Student: How does a binder grip a patch of β-sheet where tryptophans and a tyrosine lie among charged and polar side chains?

Tutor: It has to cover the rings without leaving nearby polar groups short of partners. Here the target is a cell surface protein from Methanosarcina, and the binder is a nanobody. Structures and outcomes alike are computed, so each verdict reflects a modelled interface and no measurement.

Student: These are the sequences, each numbered sequentially, with no antibody numbering scheme.

Target: MGSSVQQSTAPASVDKVSTTAVKNGIATAYWLELQAYPSTNTRALWLNVDNDWRYLSKPSSNIETSVQNAFANPDVFQVKVWYSGQKIVGLVVMTK

Starting nanobody: EVQLVESGGGLVQAGGSLRLSCVASGIDLGNTPMAWYRQPPGNERDWVATIGLTLIAYADSVKGRFTVSRDNAKNTLYLQMNSLEPEDTATYYCWDYEAEIWGQGTLVTVSS

Predicted starting complex, target first:
Amino acid sequence: MGSSVQQSTAPASVDKVSTTAVKNGIATAYWLELQAYPSTNTRALWLNVDNDWRYLSKPSSNIETSVQNAFANPDVFQVKVWYSGQKIVGLVVMTK
Amino acid sequence: EVQLVESGGGLVQAGGSLRLSCVASGIDLGNTPMAWYRQPPGNERDWVATIGLTLIAYADSVKGRFTVSRDNAKNTLYLQMNSLEPEDTATYYCWDYEAEIWGQGTLVTVSS
Repeated sequence: MGSSVQQSTAPASVDKVSTTAVKNGIATAYWLELQAYPSTNTRALWLNVDNDWRYLSKPSSNIETSVQNAFANPDVFQVKVWYSGQKIVGLVVMTK
Repeated sequence: EVQLVESGGGLVQAGGSLRLSCVASGIDLGNTPMAWYRQPPGNERDWVATIGLTLIAYADSVKGRFTVSRDNAKNTLYLQMNSLEPEDTATYYCWDYEAEIWGQGTLVTVSS
């Protein structure tokens, strides 16, 4: 598949098949959006990587907990993130 | 199909204010993470502000001067820009994180 995601500049008046290179980096901050009453459909994890917020829709609870624990113990753990443009396509929690 | 249309740009003197709008169609803006970016003439596109469900974050260069917000009834994202400086001159774009689509942009020119 040639299009996981790429980004062309605005305006996006003509769809083009494109592939955004996958980059990686160490997350420096997280923001975890949990389901707020009465919403039923919006959990999200944001990780700041390379000075921009990278977005993961509907993370599993295991991902949420693992990221939170890593940031609670930042001297021991780090979160490495693979991203395509502004979207997270992979992450691992690992010891430094 | 998701479409984003920015407006509200124009010529303004330094110290002035502008309010940019981004009208969305094809999505429910209230449940869609969005951002503002800007592209100064001859430069790369720079992140300005992000608004998620609860996340509100700003680039250091605009903190305290710019405010991102949305009006879900009008399906519109806003960027209130105060205390404008010549270095804020750029084409401003809204960005939809889910659809990965940009608007067409609106030009802001700040003169001294």

Each mutant is compared with the parent, the best design so far. What do T54D and A57P do together in CDR2?

Tutor: The pair is expected to hurt. Neither the start nor this mutant docks convincingly, so no contacts explain why, and the two substitutions can't be separated.

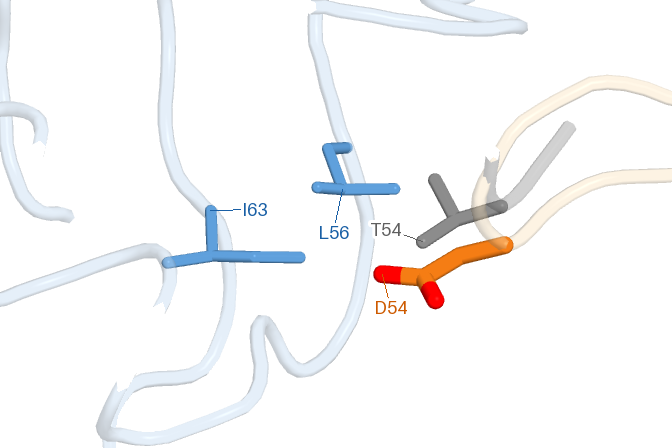
T54D near target Leu56 and Ile63, with the old side chain gray, the new one orange and target residues blue. Here and below, any dashes link polar atoms that lie close in one sampled model; the text follows the consensus of the predictions, so the two can differ.

Student: And T54V alone?

Tutor: The predicted effect is negative. Valine replaces threonine's hydroxyl with a methyl, but the binder's placement stays too uncertain to say why that matters.

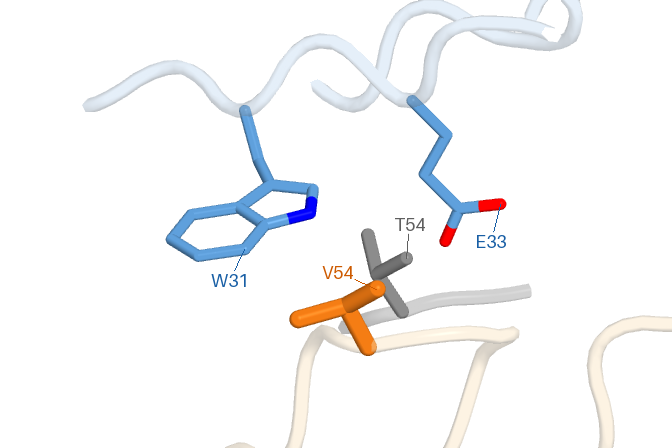
T54V with target Trp31 and Glu33.

Student: What about N31T in CDR1 with T50V in CDR2?

Tutor: Together they are expected to help, and the mutant becomes the parent. A credible pose emerges, with binder Val50 against target Trp46, while binder Thr31 finds no consistent partner. A nonpolar side chain plausibly suits that indole ring, though neither substitution is tested alone.

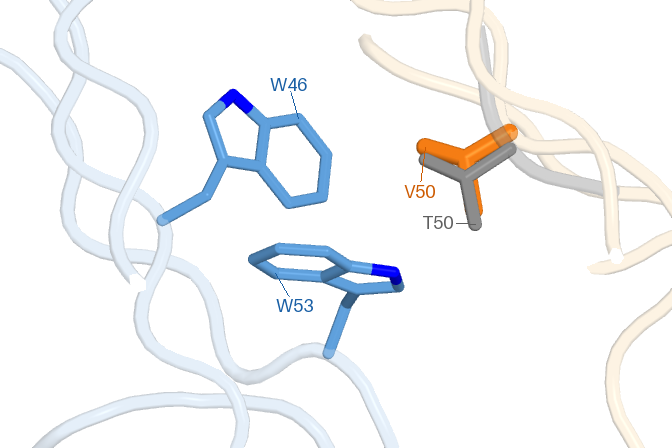
T50V with target Trp46 and Trp53.

Student: What does G52F do in CDR2?

Tutor: It is expected to hurt badly. Binder Gly52 just grazes target Glu33 and Trp46, and with phenylalanine there the docking becomes unreliable. There may be no room for a ring.

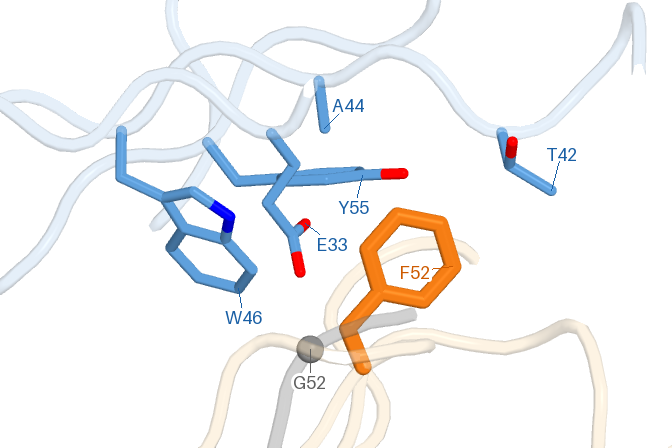
G52F with target Glu33, Thr42, Ala44, Trp46 and Tyr55.

Student: And G52Y?

Tutor: The predicted effect is strongly negative, again with no dependable pose. Adding a hydroxyl rescues nothing, which suggests the loop needs glycine's small size or backbone freedom.

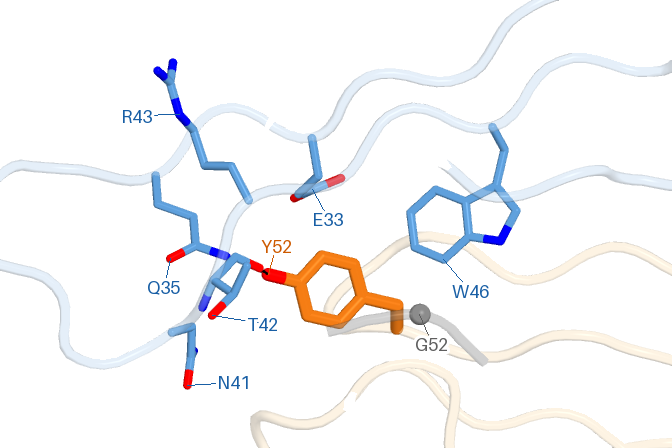
G52Y with target Glu33, Gln35, Thr42 and Trp46.

Student: How does I56T fare, further along CDR2?

Tutor: The predicted effect is neutral, so the parent stays. Binder Ile56 only brushes target Trp31, and threonine makes no lasting contact as the pose shifts. This side chain seems to contribute little.

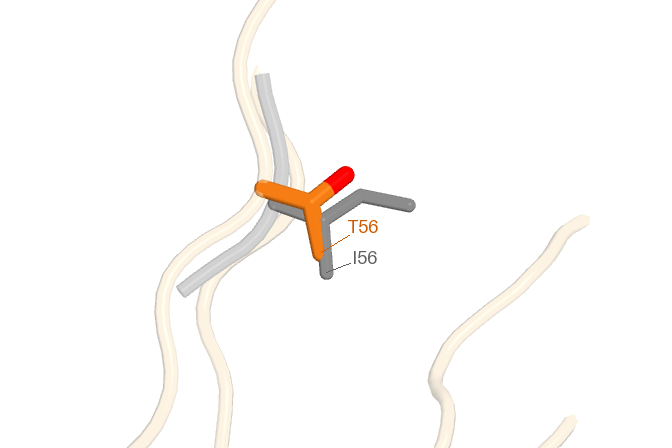
I56T, with no target residue near enough to draw.

Student: What about T54P with E98H in CDR3?

Tutor: That combination is expected to hurt severely. In the parent, binder Thr54 hydrogen-bonds to target Glu33 through both backbone and side chain, while binder Glu98 hydrogen-bonds to target Tyr55 and rests against it. The mutant has no trustworthy pose. Proline lacks a backbone NH and histidine lacks the carboxylate, so either could be responsible.

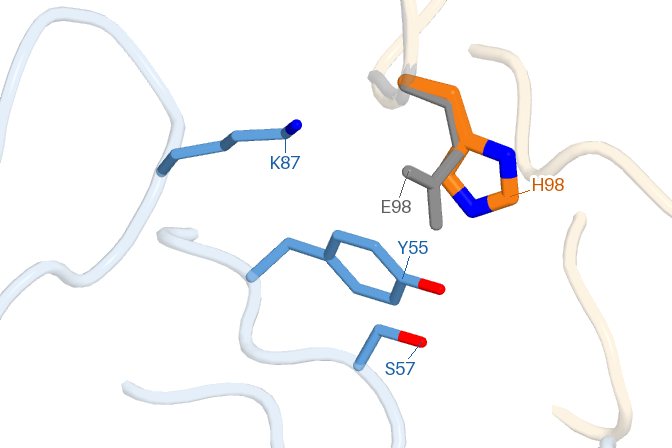
E98H with target Tyr55, Ser57 and Lys87.

Student: What happens with L53Y in CDR2?

Tutor: The predicted effect is positive, and it is carried forward. Binder Leu53 has a backbone hydrogen bond to target Glu33 and touches target Thr42. Tyrosine keeps both and also lies against Glu33. The pose shifts, bringing binder Trp47 and Val50 onto target Trp31 and letting binder Glu98 hydrogen-bond to target Ser57. The broader ring may seat the whole nanobody better.

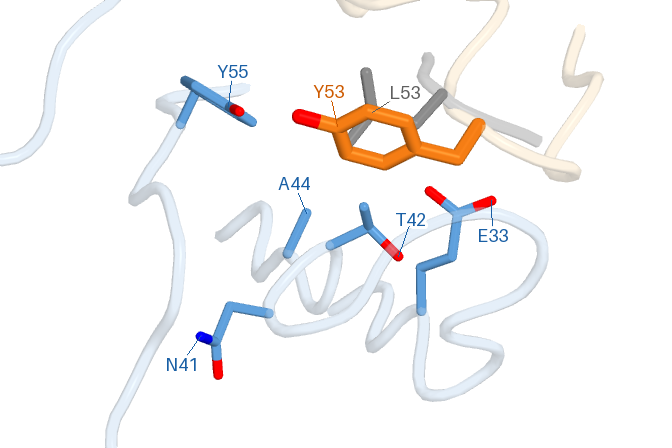
L53Y with target Glu33, Asn41, Thr42, Ala44 and Tyr55.

Student: And V50Y combined with T54R?

Tutor: They are expected to hurt a great deal. Binder Val50 sits against target Trp31 and Trp46, and binder Thr54 bonds to target Glu33, but the mutant cannot be placed reliably. Arginine could in principle pair with glutamate, yet both newcomers are much larger, and either might crowd the interface.

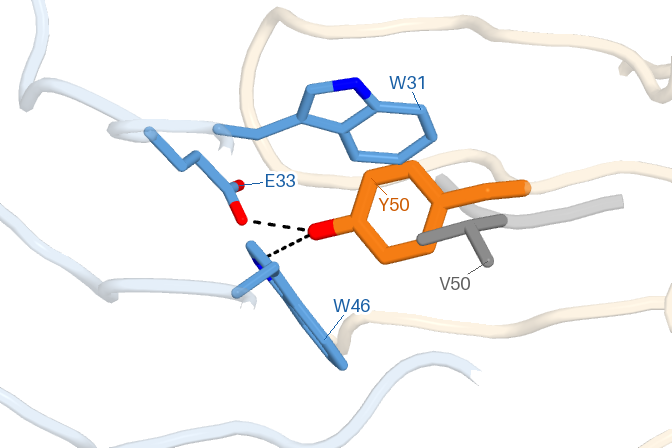
V50Y with target Trp31, Glu33 and Trp46.

Student: What does E100K do in CDR3?

Tutor: Its predicted effect is large and negative. Binder Glu100 forms a salt bridge with target Lys87, whereas lysine puts two positive charges side by side. Binder Tyr53 gains contact with target Ala44, but binder Glu98 loses its bond to target Ser57. Trading attraction for repulsion is the likely cause.

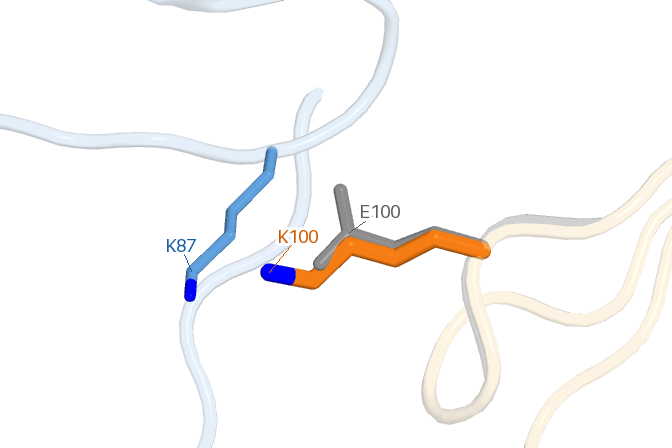
E100K with target Lys87.

Student: What about V50N with Y53S?

Tutor: The pair is expected to hurt heavily, and no clear binding mode remains. Asparagine puts a polar amide where binder Val50 meets the two target tryptophans. Serine removes the ring that covers target Glu33 and Thr42. Both plausibly cost packing, in unknown shares.

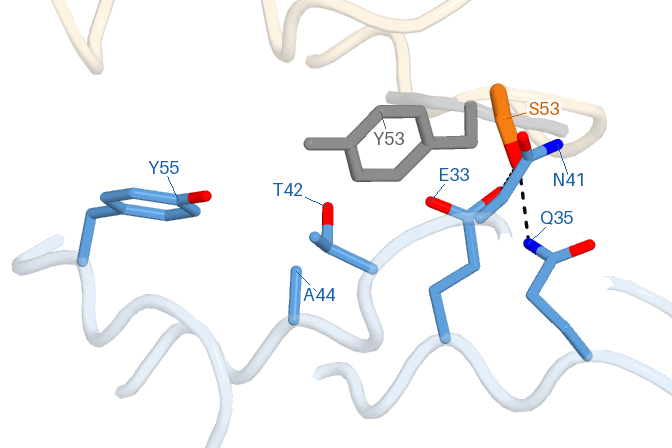
Y53S with target Glu33, Thr42, Ala44 and Tyr55.

Student: And G52N with Y53E?

Tutor: The predicted effect is sharply negative, and the docking turns uncertain. Asparagine adds bulk where binder Gly52 skims the target, while glutamate replaces the binder's ring with a negative charge near target Glu33. Crowding, repulsion or both could explain it.

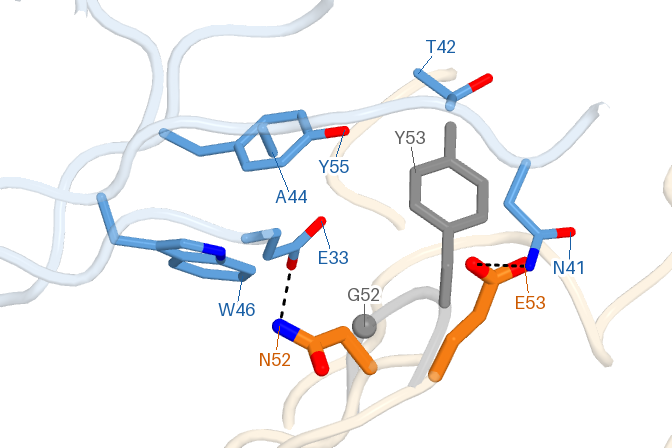
G52N and Y53E with target Glu33, Thr42, Ala44 and Trp46.

Student: How does Y97H fare in CDR3?

Tutor: It is expected to hurt greatly. Binder Tyr97 nestles against target Trp46, Tyr55 and Gln86, and with histidine the model finds no convincing fit. A smaller, more polar ring probably covers that aromatic patch poorly.

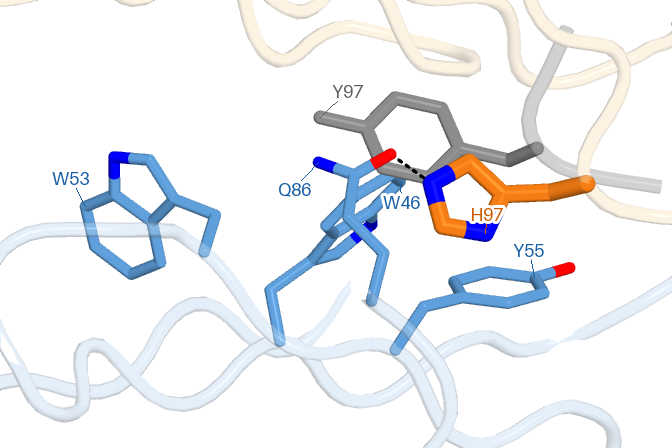
Y97H with target Trp46, Trp53, Tyr55 and Gln86.

Student: And P33F in CDR1?

Tutor: The predicted effect is strongly negative. Binder Pro33 tucks against target Trp46 and Tyr55, but the mutant has no well-defined pose. Phenylalanine is nonpolar too, so proline's compactness or its hold on the backbone may be what counts.

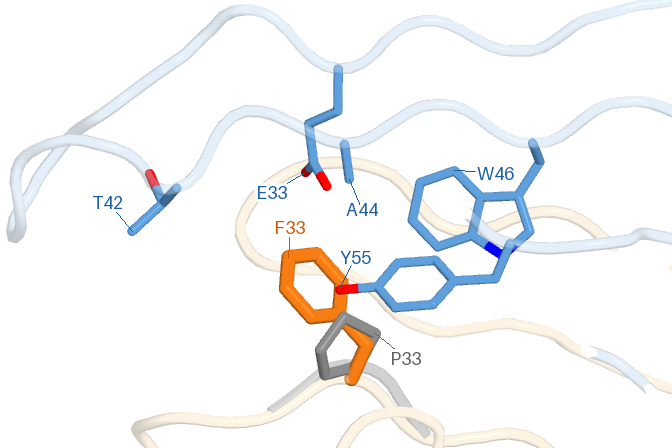
P33F with target Glu33, Thr42, Ala44, Trp46 and Tyr55.

Student: What does Y97Q do?

Tutor: It is expected to hurt badly, leaving the placement in doubt. Glutamine can hydrogen-bond, but it presumably can't replace the broad face that binder Tyr97 presents to the target's rings.

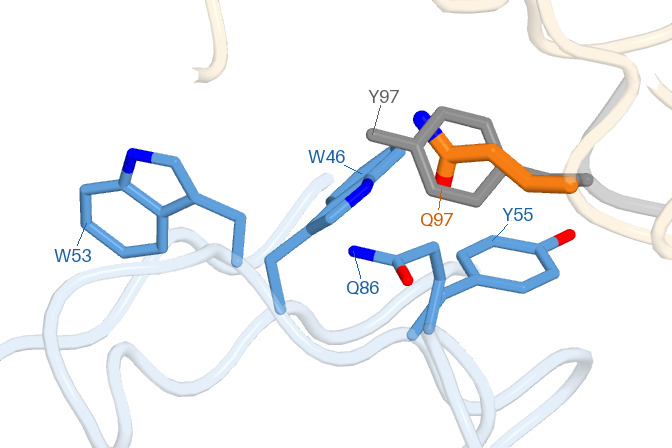
Y97Q with target Trp46, Trp53, Tyr55 and Gln86.

Student: And Y97R?

Tutor: Here too the predicted effect is large and negative, without a credible complex. Arginine can stack on aromatic rings, yet it fares poorly, as histidine and glutamine do. The patch around target Trp46 and Tyr55 seems to prefer a large, uncharged ring.

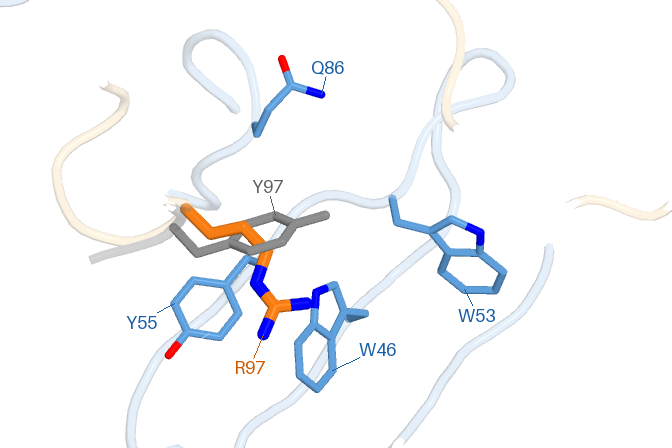
Y97R with target Trp46, Trp53, Tyr55 and Gln86.

Student: What about T54N?

Tutor: It is expected to help, and it joins the parent. Binder Asn54 keeps the backbone hydrogen bond to target Glu33 but loses the one made by threonine's side chain. The contacts don't explain the gain, although they suggest that second bond is dispensable.

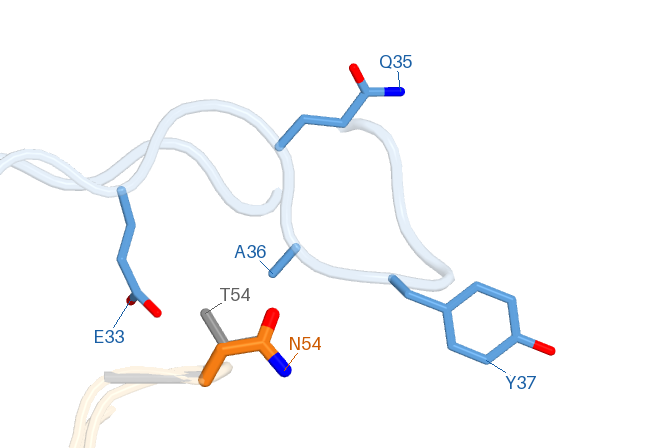
T54N with target Glu33, Gln35, Ala36 and Tyr37.

Student: And Y53L on this parent?

Tutor: The predicted effect is negative, so tyrosine stays. Binder Tyr53 lies against target Glu33 and Thr42 and has a backbone bond to Glu33, whereas leucine merely grazes target Glu33 and Gln35. Binder Glu98 also loses its bond to target Ser57, which originally arrives with L53Y. That supports the idea that the ring positions distant contacts.

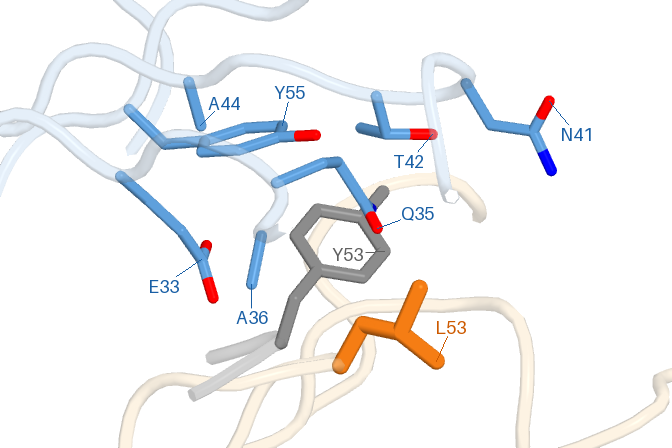
Y53L with target Glu33, Gln35, Thr42, Ala44 and Tyr55.

Student: Which design comes out best overall?

Tutor: The one carrying N31T, T50V, L53Y and T54N. It is predicted to be far better than the start, though its modelled interface earns only moderate confidence.

Final nanobody: EVQLVESGGGLVQAGGSLRLSCVASGIDLGTTPMAWYRQPPGNERDWVAVIGYNLIAYADSVKGRFTVSRDNAKNTLYLQMNSLEPEDTATYYCWDYEAEIWGQGTLVTVSS

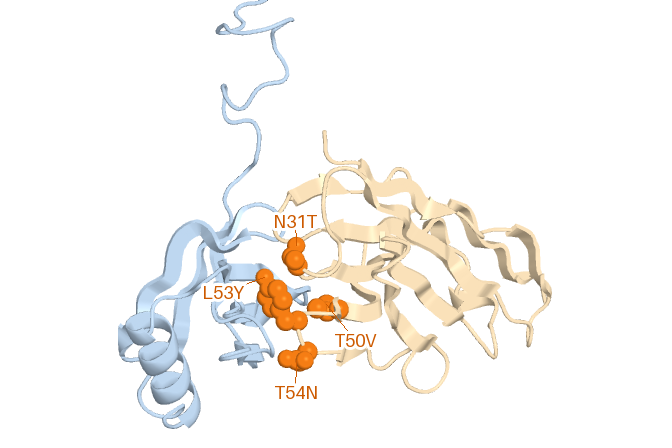
The final complex, with the target pale blue, the binder pale orange and side chains that differ from the start as orange spheres.

Student: So what does this target want from a binder?

Tutor: The predictions favor close-fitting cover for its aromatic rings. Target Trp46 and Tyr55 take a compact proline at binder position 33 and a tyrosine at 97. Binder Val50 and Leu55 span target Trp31 and Trp46, with binder Trp47 and Ala57 also meeting Trp31.

Among the polar groups, target Glu33 bonds to the backbone of binder residues 53 to 55, where the predictions favor tyrosine at 53 and asparagine at 54, next to glycine at 52. Binder Glu98 hydrogen-bonds to target Tyr55 and Ser57, and binder Glu100 supplies the negative charge for target Lys87. Binder Tyr37 bonds to target Asp52 and Gln86, and binder Trp95 touches Gln86, though neither is varied here.

The predictions argue against bulky rings at binder positions 33 and 52, losing the tyrosine at 53 or 97, and any positive charge facing target Lys87.